Replacements in a nanobody against UPF0235 protein AMJ76_03265

The target was the bacterial UPF0235 protein AMJ76_03265: MATVHLKVTPSASRDALIGWQEDVLRLRVTAPAQRGKANEAVLRLLAAALGIERRRLRIVRGHTTRHKVVSVDGLDEEEIRARLGSASS

The starting nanobody, numbered sequentially along its chain, was: QVQLQESGGGLVQAGGSLRLSCAASGFTSTDYNSGWYRQAPGKEREFVAWISSSGNTYYADSVKGRFTISRDNAKNTVYLQMNSLKPEDTAVYYCARLNFEGGILYIYWGQGTQVTVSS

Modelled complex:
């Protein structure tokens, strides 16, 4: 089990994984920050990009902030980066 | 501009086979991080299969040994061969693909194709 540090921009024009800035994965979601909608959108976007089931992801820190920590069941950090490719170069 | 178009869905009896195709157009990246998800009515969308740009494949436990993801680079198409189909495989199947655009990684989805497995 690994954790991924995220920086999330809610209410964006489209869903996107912007890329890595050092150890932080930046992403945008169209969902607003309200009522946990951005959180669900973030988890669904990350699951799709990793090619894993949504239920393998949980927010463990930052439920109400833009900086979030997500646990990823069954993958380590190297595998996570490999599945996402070199998005930030 | 960029589009994903699924095909190959339909009605099939349990134990049967179907082959889904996902044709991509308008993409500028040669990386084929792509795969399949599915969603039954009233259920969460769930992972089915993934193929990375390096050719590694990954499957949900519920489909291992029955489904095979593959890729045809010349046709810019990803396939899902579904064998030994069960009623529990009934769902709308969605193709997904990553694409780099201006240094940003986007995920694209198809509109989905219905698969119905009758007992």
């Amino acid at each position: 089990m690994a954790t991924v540090h995220l920086k999330v921009t809610p209410s964006a024009s489209r869903d996107a994984l912007i890329g890595w800035q050092e150890d932080v994965l930046r992403l945008r979601v169209t969902a607003p920050a309200q009522r946990g909608k951005a959180n669900e959108a973030v988890l669904r976007l990350l699951a799709a990009a990793l090619g894993i089931e949504r239920r393998r992801l949980r927010i463990v820190r930052g439920h109400t902030t833009r900086h979030k920590v997500v646990s990823v069941d069954g993958l380590d950090e190297e595998e996570i980066r490999a599945r996402l490719g070199s998005a930030s170069s | 501009q960029v589009q994903l178009q699924e095909s190959g869905g339909g009605l099939v009896q349990a134990g049967g086979s179907l082959r889904l195709s996902c044709a991509a157009s308008g993409f500028t990246s040669t990386d084929y991080n792509s795969g399949w998800y599915r969603q039954a009515p009233g259920k969460e969308r769930e992972f089915v299969a993934w193929i990375s740009s390096s050719g590694n494949t990954y499957y949900a436990d519920s489909v291992k040994g029955r489904f095979t993801i593959s890729r045809d680079n010349a046709k810019n198409t990803v396939y899902l061969q579904m064998n030994s189909l069960k009623p529990e495989d009934t769902a709308v199947y969605y193709c997904a693909r990553l694409n780099f655009e201006g240094g940003i990684l986007y995920i694209y989805w198809g509109q989905g194709t219905q698969v119905t497995v009758s007992s």

Every structure and outcome here was computed, and none was measured in an assay.

The first mutant carried I104->T in the nanobody's CDR3. The starting design, our initial template, had no reliable placement on the target, so the isoleucine's partners were unknown. The mutant ranked worse. It could not be placed reliably either, leaving no contacts to explain the cost of a smaller, more polar side chain.

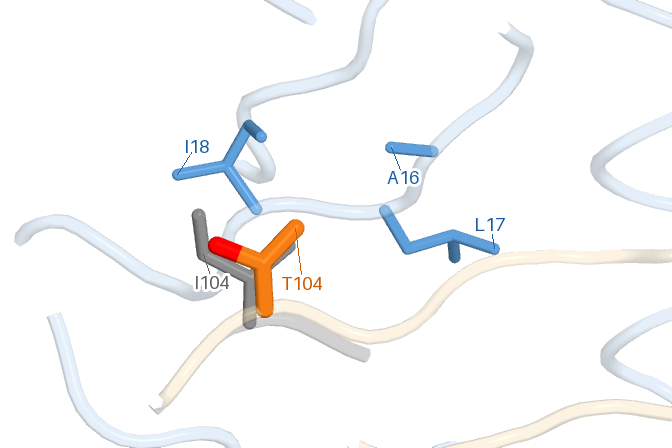
I104->T is shown with the old side chain in gray, the new one in orange, and target residues A16, L17 and I18 in blue. These views use one predicted model apiece and draw its polar contacts as dashes; a bond that most other predictions lack is treated as absent in the text.

Further along CDR3, Y108->D exchanged a tyrosine, whose contacts were equally uncertain, for a short acidic residue. This replacement was predicted to be harmful. The binding geometry remained unresolved, so the cause was unclear.

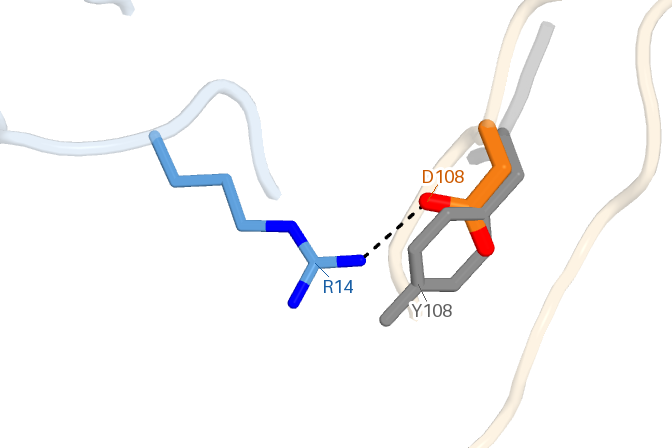
Y108->D is shown with target R14.

In CDR1, N33->I put a branched hydrocarbon in place of a polar amide that had no assignable partners. By the model, this mutant was far more likely to bind, and it became the template. The nanobody now had a defined position, with I33 just grazing target A49 and R83. Such light contact hardly explained so large a gain; perhaps isoleucine also supported the neighboring binder side chains that met the target.

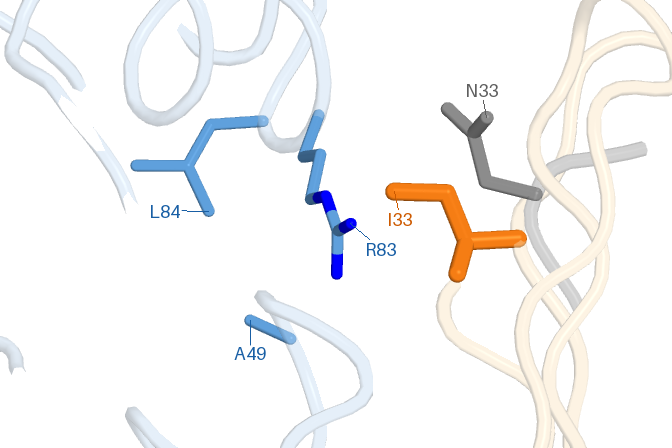
N33->I appears alongside target A49, R83 and L84.

With I33 carried forward, the next replacement was Y108->R in CDR3, where the tyrosine could now be seen hydrogen bonding to target R14. It was predicted to destabilize the complex severely. The new arginine put a positive charge close to that of R14, so repulsion probably compounded the loss of the tyrosine.

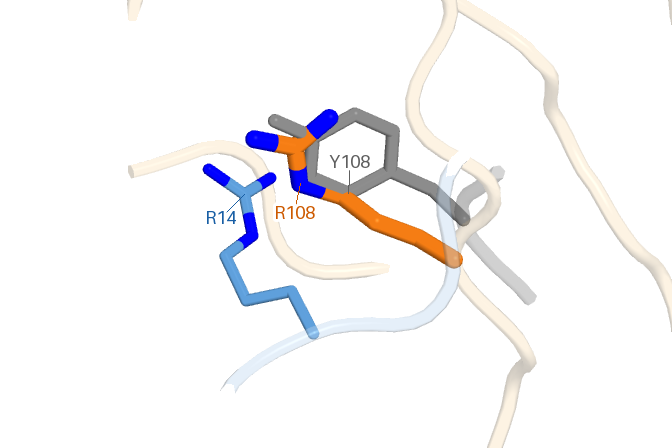
Y108->R is drawn beside target R14.

I104->Y enlarged a CDR3 side chain that rested against I18, in a strand of the target. The mutant ranked worse than the template. Tyrosine still lay against I18, so the contacts offered no clear cause. Since threonine had also lost ground, the position may have preferred a nonpolar side chain of moderate size.

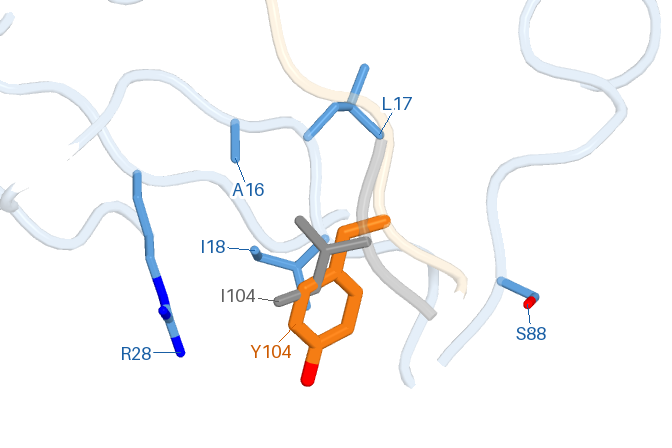
I104->Y is shown among target A16, L17, I18, R28 and S88.

Back in CDR1, I33->E introduced a negative charge where isoleucine had brushed target A49 and R83. Binding became far less likely, by the model, and the nanobody no longer had a dependable position. Glutamate can pair with arginine, but having R83 nearby was evidently not enough. Together with the original asparagine, this suggested a site poorly suited to polar groups, which are costly to remove from water.

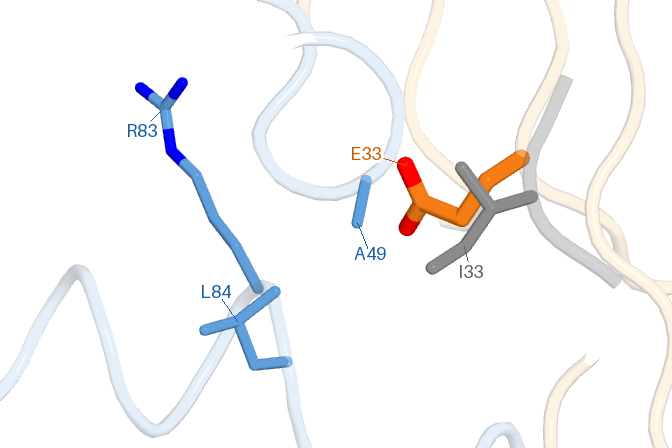
I33->E appears with target A49, R83 and L84.

Y106->N removed a CDR3 ring that lay against target R14 and A16. This mutant ranked far worse. Asparagine only skimmed target R14, D15 and A16, and R14 lost both its salt bridge to binder E101 and its hydrogen bond to binder Y108. In the framework, E44 came near the like-charged target E40, while D61 gained a backbone hydrogen bond to target E53 but also brought their negative charges together. The ring may have held R14 in place for its other partners.

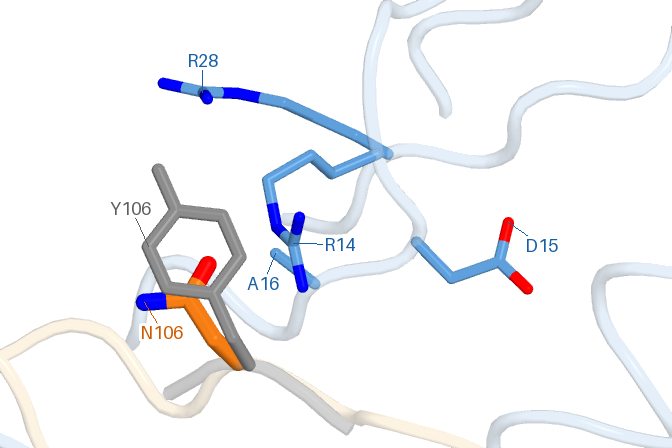
Y106->N is drawn with target R14, D15, A16 and R28.

The CDR3 glutamate that formed that salt bridge with target R14 was changed next, by E101->V. The prediction was that this destabilized the complex. Valine made no lasting contact with the target, and the missing charge pair was the likely cost.

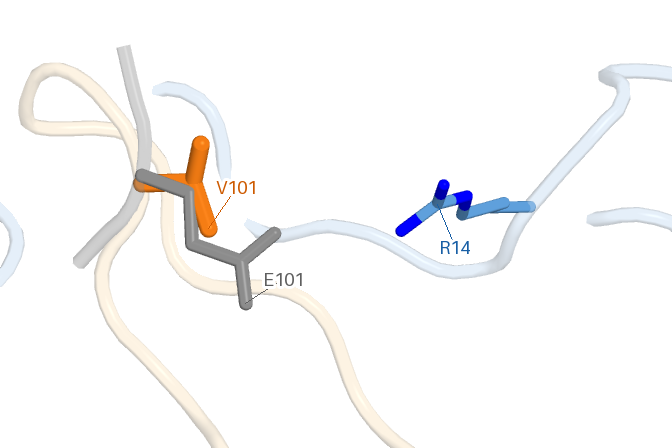
E101->V is shown with target R14.

Y106->S set a small hydroxyl side chain where the CDR3 tyrosine had covered target R14 and A16. It was predicted to be very harmful. Serine did form a hydrogen bond to R14, but that apparently could not make up for the broad surface of an aromatic ring.

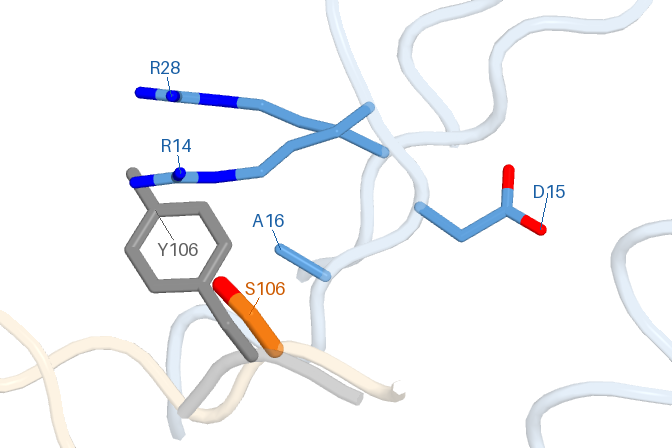
Y106->S appears beside target R14, D15, A16 and R28.

In CDR2, W50->T replaced a tryptophan that hydrogen bonded to the backbone of target A48 and A49 and nestled against A49, L50, G51 and R83. By the model, the mutant was much less likely to bind. No trustworthy arrangement of the complex emerged. Tryptophan combines a wide, flat surface with a hydrogen bond donor, and threonine was probably too short to reach across this patch at the end of a target helix.

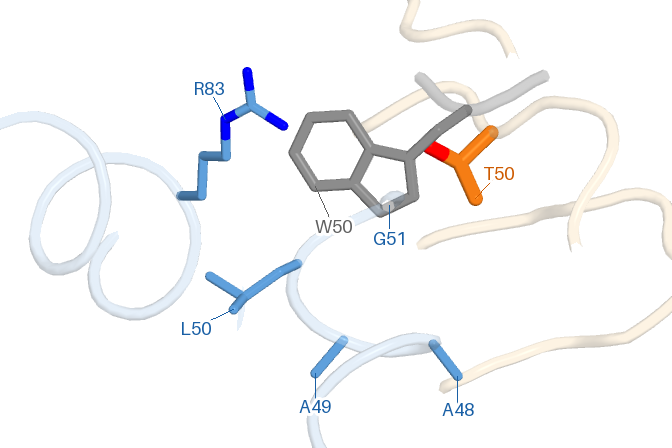
W50->T is shown among target A48, A49, L50, G51 and R83.

Also in CDR2, Y58->L changed a tyrosine that leaned on target R83. The result ranked far worse than the template. Leucine still touched R83, and framework Y37 even gained a hydrogen bond to the backbone of target A48, so the contacts did not readily explain the drop. One possibility was that a flat ring suited the arginine better than a branched aliphatic group did.

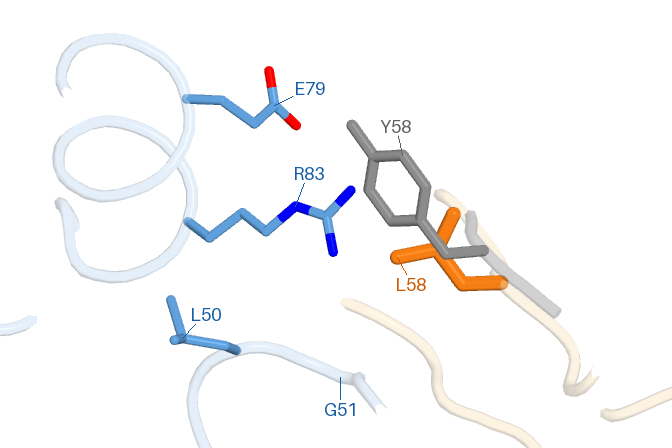
Y58->L is drawn with target L50, G51, E79 and R83.

Y106->Q placed a flexible amide at the CDR3 position where tyrosine met target R14 and A16. The replacement was predicted to destabilize the complex greatly, and the nanobody's placement became uncertain. Asparagine, serine and glutamine had now all fallen well short, which pointed to the ring as the feature that hydrogen bonding alone could not replace.

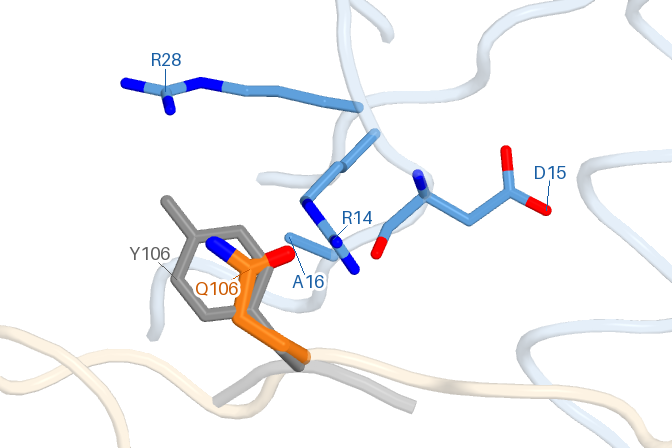
Y106->Q appears with target R14, D15, A16 and R28.

Next door, L105->V shortened a CDR3 residue that touched target L17 and A87 and shared a backbone-to-backbone hydrogen bond with L17. This mutant was less likely to bind, by the model. Valine kept both the hydrogen bond and the packing with L17 but lost A87, suggesting that leucine's extra reach mattered.

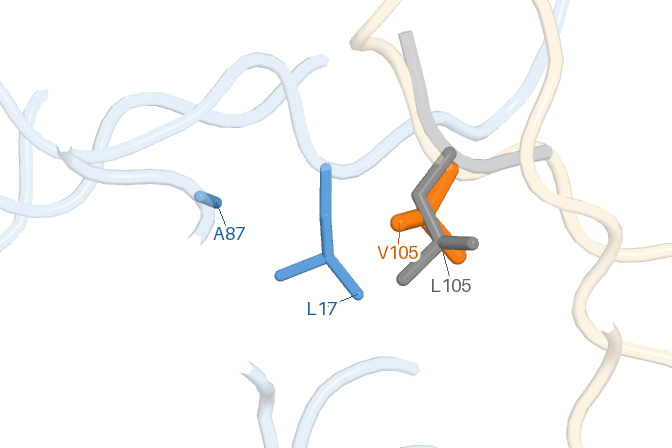
L105->V is shown with target L17 and A87.

F100->R put a long, charged side chain in place of a CDR3 phenylalanine that sat against A87, in a loop near the target's C-terminus. The replacement was predicted to be helpful, and this mutant, which also carried I33, became the template. Arginine kept the contact with A87 and added hydrogen bonds to the backbone of target L84 and S86. Backbone carbonyls at the end of a helix often lack partners, and arginine probably supplied donors that phenylalanine could not.

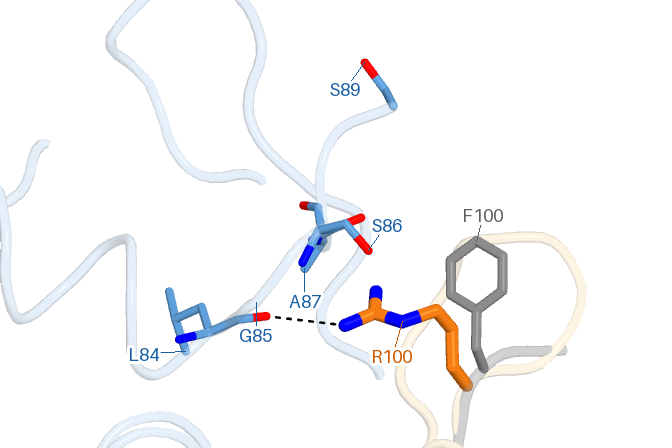
F100->R is drawn among target L84, G85, S86, A87 and S89.

On this template, Y108->V removed a CDR3 tyrosine that both hydrogen bonded to target R14 and pressed against it. The mutant ranked far worse and could not be positioned with confidence. With an acidic, a basic and a small nonpolar residue all disfavored here, tyrosine's combination of ring and hydroxyl seemed to be what suited R14.

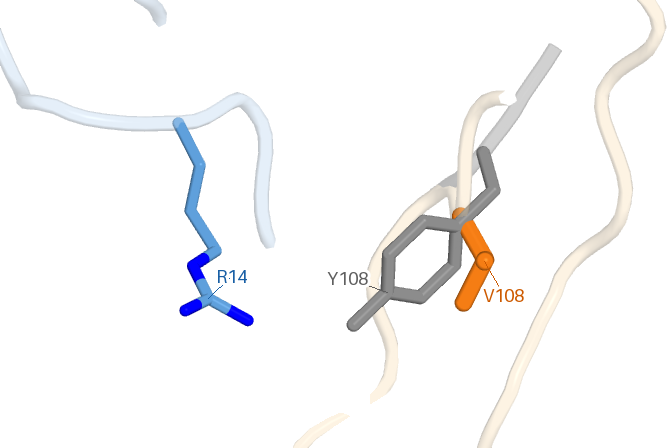
Y108->V appears beside target R14.

I107->M changed a CDR3 isoleucine that was tucked against target D15 and L45. It was predicted to be strongly harmful. Methionine retained both contacts and added a backbone-to-backbone hydrogen bond with D15, so the contacts did not account for the result. Possibly the stiffer, branched isoleucine fitted the space or supported the loop better.

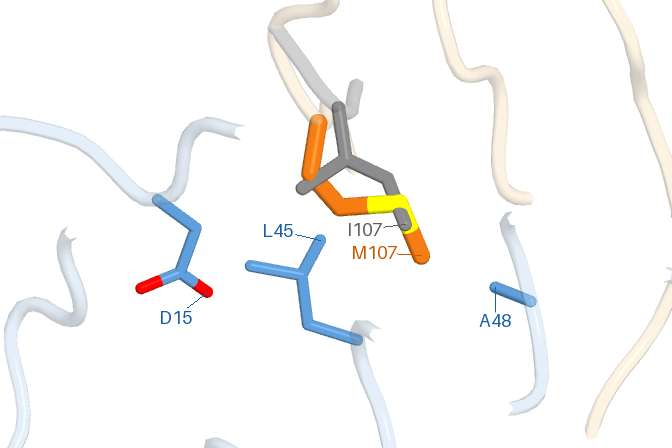
I107->M is shown with target D15, L45 and A48.

The best design overall carried N33->I and F100->R. It ranked far better than the start, and its interface was predicted with moderate confidence. Its sequence was: QVQLQESGGGLVQAGGSLRLSCAASGFTSTDYISGWYRQAPGKEREFVAWISSSGNTYYADSVKGRFTISRDNAKNTVYLQMNSLKPEDTAVYYCARLNREGGILYIYWGQGTQVTVSS

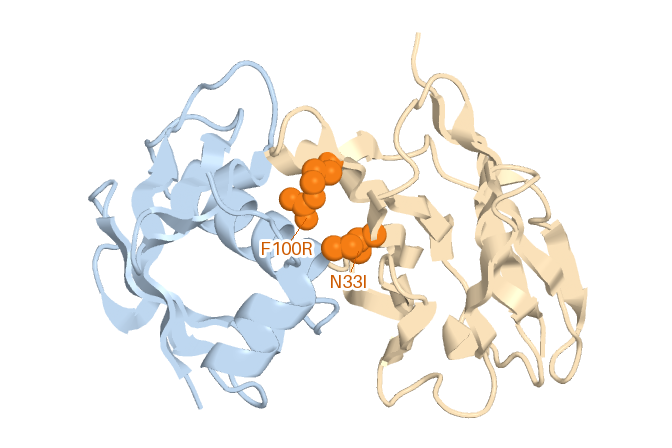
The whole final complex is shown with the target in pale blue, the binder in pale orange, and the side chains that differ from the start as orange spheres.

So what did this target want from a binder? Around target R14, the predictions favored a cluster of CDR3 side chains: E101 for a salt bridge, Y106 for aromatic packing, and Y108 for packing and a hydrogen bond. Beside them, they favored branched nonpolar residues, with I104 against target I18, L105 paired through its backbone with target L17, and I107 against target D15 and L45.

Around target A48 to G51 and R83, the predictions favored the large aromatics W50 and Y58 in CDR2, with a nonpolar isoleucine nearby at binder position 33. At binder position 100, they preferred an arginine able to donate hydrogen bonds to the target backbone. Binder Y37, F47, A60 and L98 added packing, while E44 and D61 sat near the like-charged target E40 and E53, but none of these was varied, so their importance remained open.

The changes to avoid, by the model, were removing the rings at binder positions 50, 58, 106 and 108, making position 33 polar, dropping the acid at 101, and bringing a positive charge up to target R14. Even conservative replacements at binder positions 105 and 107 were predicted to be harmful, and an added hydrogen bond did not rescue mutants that gave up a well-fitting side chain.